A nanobody against 5-hydroxyisourate hydrolase

The starting design is a 120-residue nanobody that lies across several strands and adjoining loops of its target, a bacterial 5-hydroxyisourate hydrolase. All structures and binding outcomes here are computed predictions, not measurements.

Target sequence: MPNTNRPTISTHVLDTTRGEPAAGVRVTLSRTDGGNPVTQETDADGRIASLGDVSAGTYRLSFDVGAYYKKKGLTPFLDRFTIDFHVGESRTYHIPLLMSPFACSSYRGS

Starting nanobody: QVQLVESGGGVVQPGRSLRLSCAASGFTLNDPFNGWYRQAPGKQRELVASIFKPPGLTNYADSVKGRFTISRDNSKNTMYLQMNSLKPEDTAVYYCATIGISGPDMDFYWGQGTQVTVSS

Computed backbone of the complex, before any changes:
């Protein structure tokens, strides 16, 4: 959902074990200074277009990797992958995740 | 824009070796994930070997551990799958894949596949 007047956080999760987008991954965004967290699941394409409106500050983004792989009958090493980051500019930040049961990789895509 | 072309497949006897190549064009191979998948008739595609970068972690399916080795040669923009001690169960179409950064997002890019047939 493109809303250039409100910074938001988006993500895209790919499951490397199956070679496909990771649908139904639980993702939580919270402020590190005590705001209410927002939890959503990735859609059929492995995406969350907006984790809500965000203001300048420090945030925590958490992915329930372990729960996803347990549902697929795998025994993951990783339970949760968590990133703390800073939102300073009034724009959308895209933070994708490459996911496997034993390794994750993420970066700011935009 | 990224194109992946597999080569090196063929028909071989059990116990023999093959080396598959995956040449990338349109981008330089420096993506965070590179892998080889295979699909036998009537079966789901499965990950056979992969390289996560960073930290350069290789991983293998249990069925191929000790027999297959994945590698990448960045100077040739090519990745490889060395397949030793081949078994009839290894018969499949083999695909290379990468997760590349295309603009602000990631996606899987796939080759067209190369057939490997192991028959006695």
């Amino acid at each position: 959902m493109p809303n250039t007047n409100r910074p938001t956080i988006s993500t895209h999760v790919l499951d490397t074990t199956r070679g496909e987008p990771a649908a139904g991954v639980r993702v939580t965004l919270s402020r590190t200074d005590g705001g209410n967290p927002v939890t959503q699941e990735t859609d059929a394409d492995g995406r969350i277009a907006s984790l809500g409106d965000v203001s300048a500050g420090t945030y925590r983004l958490s992915f329930d990797v372990g729960a996803y792989y347990k549902k697929k009958g795998l025994t993951p090493f990783l339970d949760r992958f968590t990133i703390d980051f800073h939102v300073g500019e009034s724009r959308t930040y895209h933070i994708p995740l490459l996911m496997s049961p034993f390794a994750c990789s993420s970066y700011r895509g935009s | 824009q990224v194109q992946l072309v597999e080569s090196g497949g063929g028909v071989v006897q059990p116990g023999r070796s093959l080396r598959l190549s995956c040449a990338a064009s349109g981008f330089t191979l420096n993506d965070p994930f590179n892998g080889w998948y295979r699909q036998a008739p009537g079966k789901q595609r499965e990950l056979v070997a992969s390289i996560f970068k960073p930290p350069g972690l290789t991983n293998y399916a249990d069925s191929v551990k000790g027999r297959f080795t994945i590698s990448r040669d960045n100077s040739k923009n090519t990745m490889y799958l060395q397949m030793n001690s081949l078994k009839p169960e290894d018969t499949a179409v083999y695909y290379c894949a990468t997760i590349g950064i295309s603009g602000p997002d990631m996606d899987f890019y796939w080759g067209q596949g190369t057939q490997v047939t192991v028959s006695s």

Numbering is sequential along each chain, and residues belong to the nanobody unless marked as the target's. In CDR3, Met106 rests against target Leu14, Pro96, Leu97, Leu98 and Tyr107, while Phe108 covers target Leu14, Thr16, Gly19 and Glu20. CDR1, CDR2 and the framework add further contacts. Each mutant is built on and compared with the reference, the best design so far, and its mutations are kept only if it improves on that design.

We begin with F33R+N59D+M106L. Phe33 touches target Thr16, Asn59 touches target Phe102, and Met106 occupies its largely nonpolar patch. The mutant is worth a look because it is predicted to impair binding. No reliable pose emerges, so contacts cannot explain the loss.

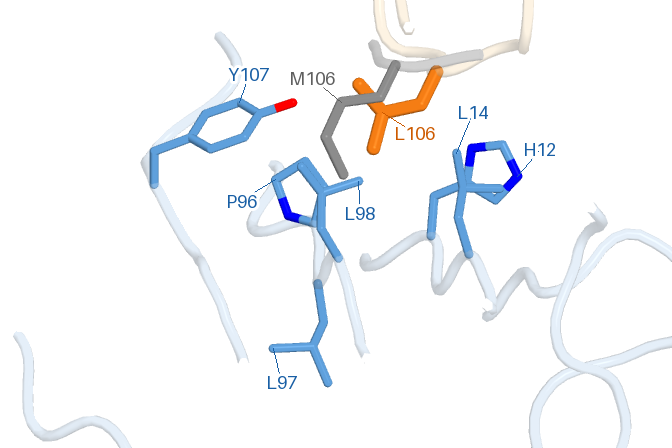
M106L near target His12, Leu14 and Leu98, with the old side chain gray, the new one orange and target residues blue. These views use one predicted model apiece and draw its polar contacts as dashes; only those that persist from model to model count as bonds in the text.

In P104R+D105N+D107S, Pro104 and Asp107 only graze the target, while Asp105 hydrogen-bonds to target His12 and His94 and forms a salt bridge with target Arg47. This change within the binding region favors predicted binding and becomes the reference. Arg104 lies against target His94, and both its backbone and Asn105 hydrogen-bond to target Arg47. The loop may sit better, though no single mutation can be credited.

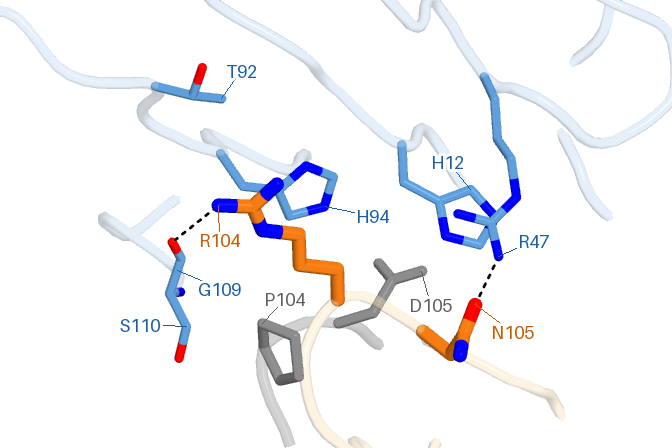
P104R+D105N beside target His12, Arg47 and His94.

D31G+T58I+I101V changes two residues without steady contacts, plus Ile101, which touches target Tyr107. Against the reference, it likely ties on modelled binding. The shorter valine hardly reaches that tyrosine, suggesting the contact matters little.

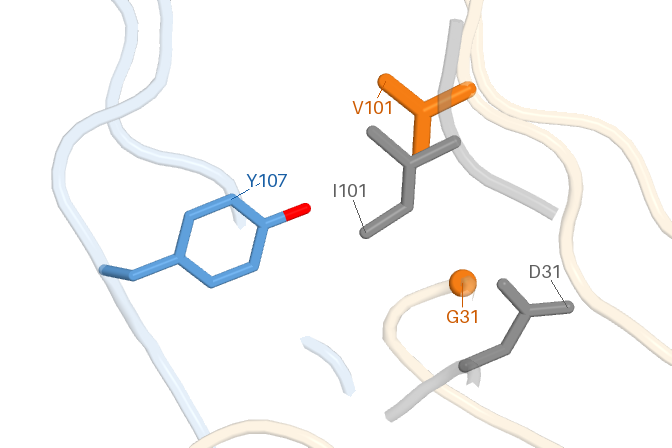
I101V+D31G with target Tyr107.

F33Y+R104P+M106S alters residues touching target Thr16, target His94 and the nonpolar patch, respectively. It is predicted to impair binding. Tyr33 adds target Leu98 and Ser106 hydrogen-bonds to target His12, but methionine's packing and the Asn105 hydrogen bond disappear. The new contacts probably cannot repay those losses.

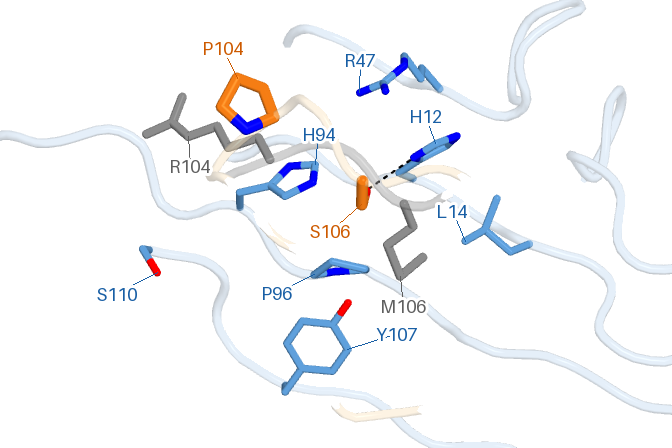
M106S+R104P near target His12, Leu14, Arg47 and His94.

F33M+M106I+F108R replaces Phe33 at target Thr16 along with two residues that share target Leu14. These interface changes strongly disfavor predicted binding. The model finds no dependable pose, so any cost of putting charge on a nonpolar surface remains conjecture.

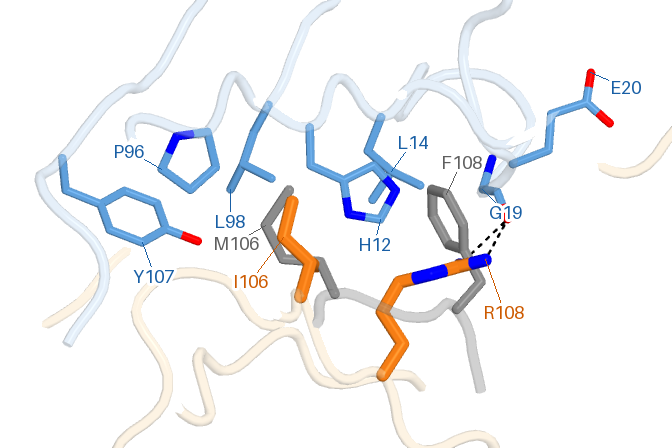
M106I+F108R near target Leu14, Gly19, Glu20 and Pro96.

F33L+N105Y changes the contact with target Thr16 and a hydrogen bond to target Arg47. Against the reference, it likely loses on computed binding. Leu33 keeps its contact, while Tyr105 leans on the arginine without bonding to it, which may mean a compact polar partner suits it better.

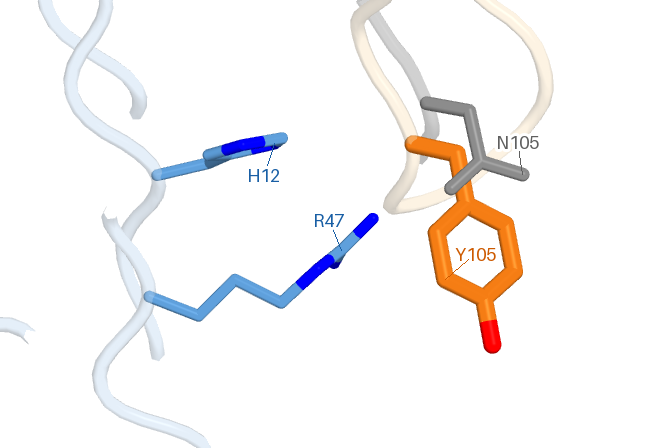
N105Y beside target His12 and Arg47.

F52T+F108V removes two rings, one against target Leu98 and Ser105, the other spanning target Leu14, Thr16, Gly19 and Glu20. The pair deserves attention because it is expected to impair binding severely. Thr52 makes no steady contact, and Val108 retains only target Leu14 and Gly19. Both seem too small to cover the surface.

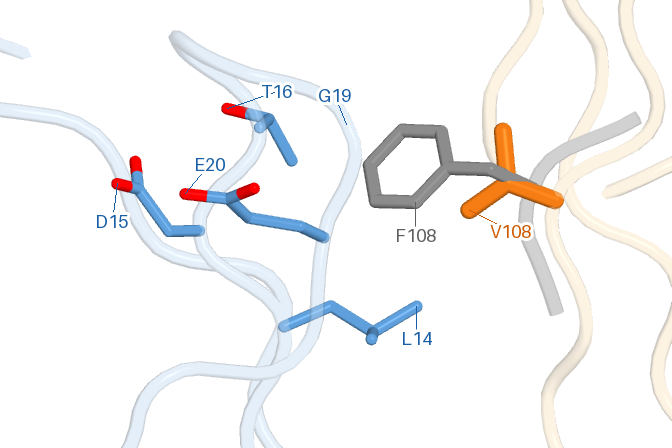
F108V against target Leu14, Thr16, Gly19 and Glu20.

F52I+I101L+R104Y changes the same Phe52 and the residues touching target Tyr107 and His94. Together they disfavor predicted binding. Leu101 and Tyr104 preserve the old contacts, and Tyr104 adds target Pro2, but Ile52 merely brushes target Ser105. Losing the ring at 52 is a plausible cause.

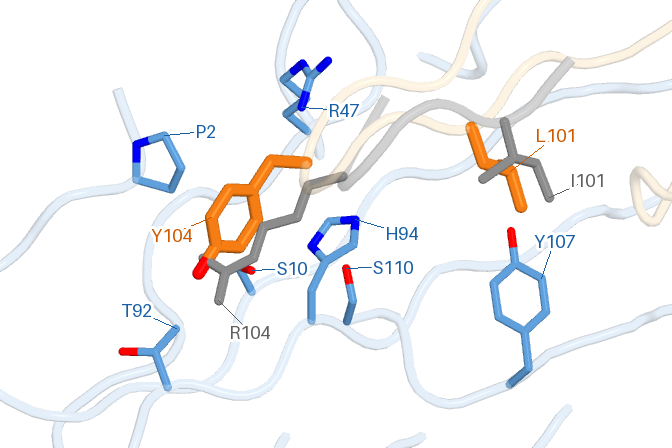
R104Y+I101L near target Pro2, Arg47, His94 and Tyr107.

N30D+D31G+P54L changes three residues with no lasting target contact. Against the reference, it likely wins on predicted binding, and all three mutations are kept. Leu54 just reaches target Ser105 and the others remain out of contact, which hardly explains the gain.

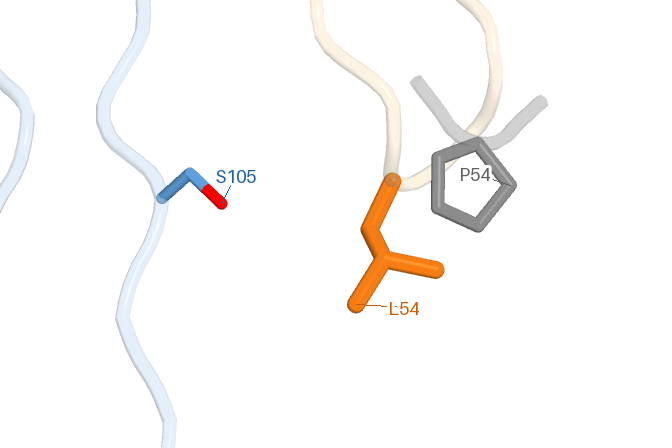
P54L beside target Ser105.

M106S+F108R puts polar residues in place of two hydrophobic ones covering target Leu14 and its surroundings. It is predicted to impair binding greatly. Ser106 scarcely meets the target, and Arg108 touches target Pro21 instead of the ring's former partners. Contacts gained by Gln44 and Ile101 apparently cannot compensate.

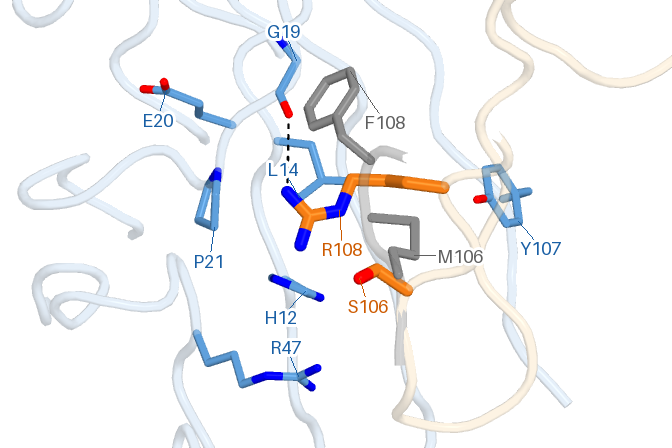
M106S+F108R near target His12, Leu14 and Pro21.

L54P+M106S changes the light contact with target Ser105 and the methionine on the nonpolar patch. Within the binding region, this pair disfavors modelled binding. Pro54 loses contact, and Ser106 hydrogen-bonds to target His12 and His94 but gives up target Leu14, Pro96 and Leu98. Asn105 also loses its bond. Again, polar contacts seem a poor substitute for packing.

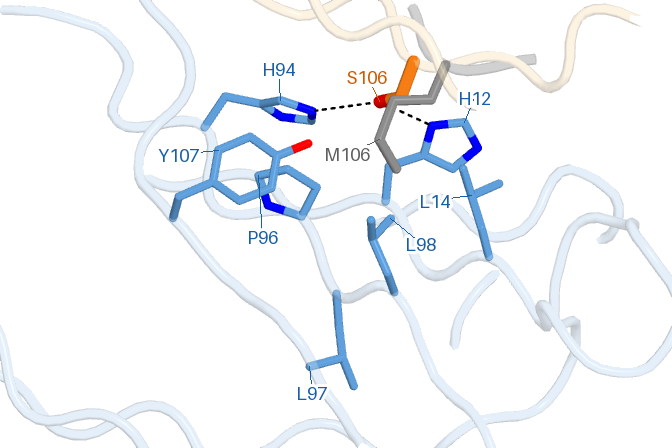
M106S among target His12, Leu14, His94 and Pro96.

N105D+M106A changes a hydrogen-bond partner of target Arg47 and the neighboring methionine. Against the reference, it likely loses on predicted binding. Asp105 forms a salt bridge with that arginine, but the Arg104 backbone lets go of it, and Ala106 keeps only a backbone bond to target His12. Alanine is probably too short for the patch.

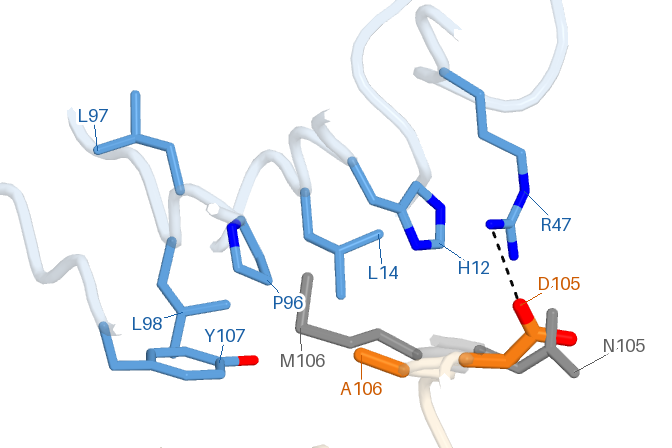
M106A+N105D near target His12, Leu14, Arg47 and Leu98.

N34L+N105D+M106S changes those same two contact residues and Asn34, which has no steady partner. It is expected to impair binding. Leu34 stays out of contact, Asp105 makes the salt bridge, and Ser106 holds only target His12. Lost nonpolar packing is again the likely cost.

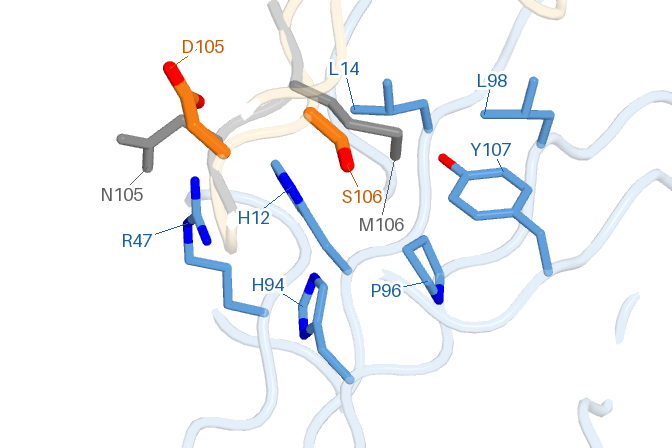
M106S+N105D near target His12, Arg47 and Pro96.

P55I+T58I changes two CDR2 residues that make no steady contact. The pair favors predicted binding and becomes the reference. Ile55 settles against target Ser105 and Leu54 now reaches target Tyr107, although Gln44 loses a hydrogen bond to target Arg18. Ile58 remains out of contact, so the gain plausibly comes from broader CDR2 packing.

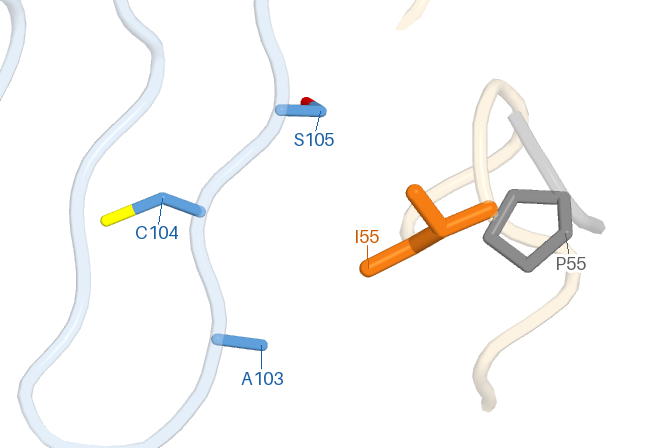
P55I beside target Ala103, Cys104 and Ser105.

R104P+M106S replaces the methionine and Arg104, whose backbone bonds to target Arg47 and His94. Against the reference, it likely loses on computed binding. Pro104 keeps only the arginine bond, Ser106 makes only backbone bonds, and Asn105 loses its bond. Proline's missing backbone NH may add to the cost of lost packing.

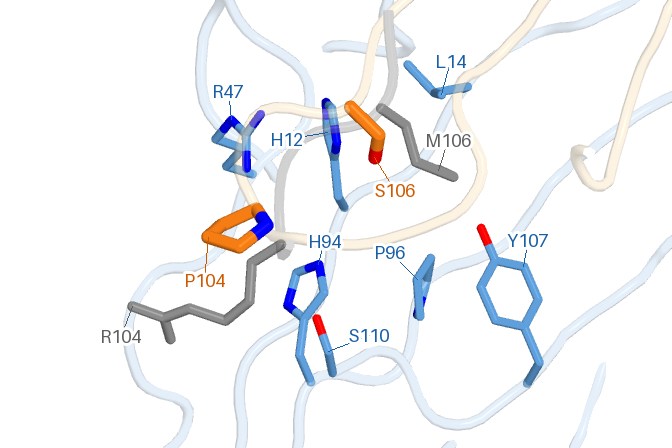
M106S+R104P near target His12, Arg47 and His94.

N34L+I101V+N105D changes a residue without contacts, one grazing target Tyr107 and one bonded to target Arg47. It is worth a look because it leaves predicted binding about the same. Asp105 makes a salt bridge, and the other two change little. This suggests the earlier losses with N105D came mainly from replacing Met106.

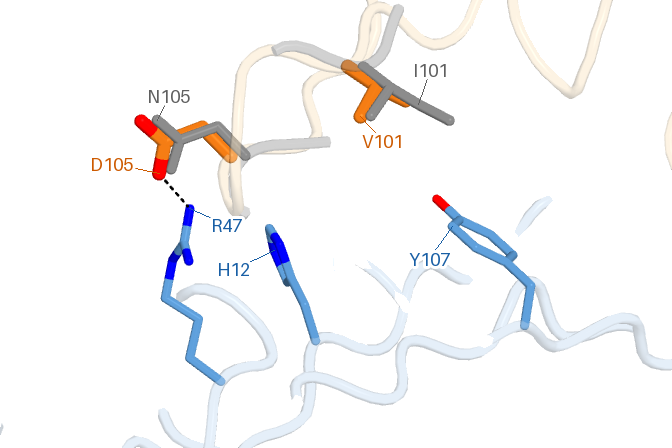
N105D+I101V near target His12, Arg47 and Tyr107.

F52Q+F108Y changes Phe52, now against target Thr16 and Phe102, and Phe108, which shares that threonine. These interface changes strongly disfavor predicted binding. Gln52 hydrogen-bonds to target Ser105 and the framework gains bonds, but neither new residue covers target Thr16, and Leu54 leaves target Tyr107. Lost packing appears to outweigh the added bonds.

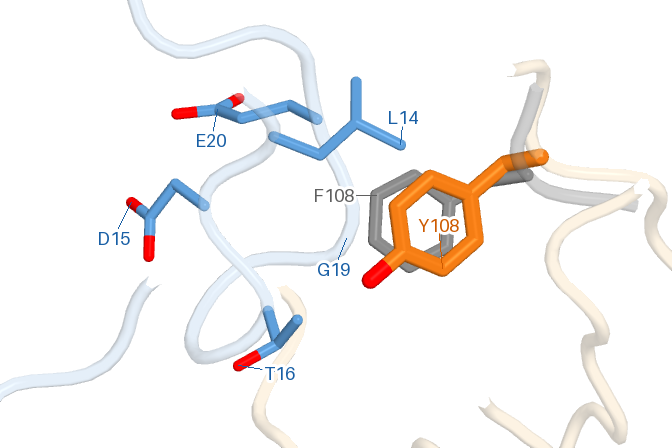
F108Y against target Leu14, Thr16, Gly19 and Glu20.

The best design carries N30D+D31G+P54L+P55I+T58I+P104R+D105N+D107S. It has a confidently modelled interface and is predicted to bind far better than the start.

Final nanobody: QVQLVESGGGVVQPGRSLRLSCAASGFTLDGPFNGWYRQAPGKQRELVASIFKLIGLINYADSVKGRFTISRDNSKNTMYLQMNSLKPEDTAVYYCATIGISGRNMSFYWGQGTQVTVSS

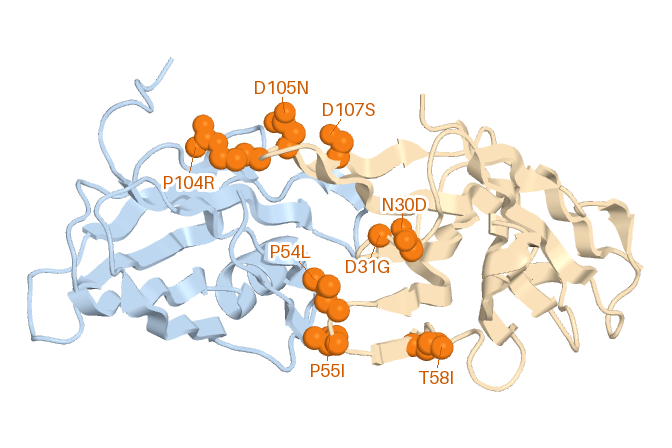
The final complex, with the target pale blue, the nanobody pale orange and side chains that differ from the start as orange spheres.

For this target, the predictions favor a hydrophobic center: a long, flexible methionine at 106 over target Leu14, Pro96 and Leu98, and phenylalanines at 33, 52 and 108 around target Thr16. Every mutant replacing one of these fares worse, and every large loss involves Phe108, although none of them is changed alone. Around that center, the predictions favor aliphatic residues at 54 and 55 near target Tyr107 and Ser105, arginine at 104 against target His94, and asparagine or aspartate at 105 facing target Arg47. They argue against making the central side chains smaller, more polar or charged, even when doing so adds hydrogen bonds.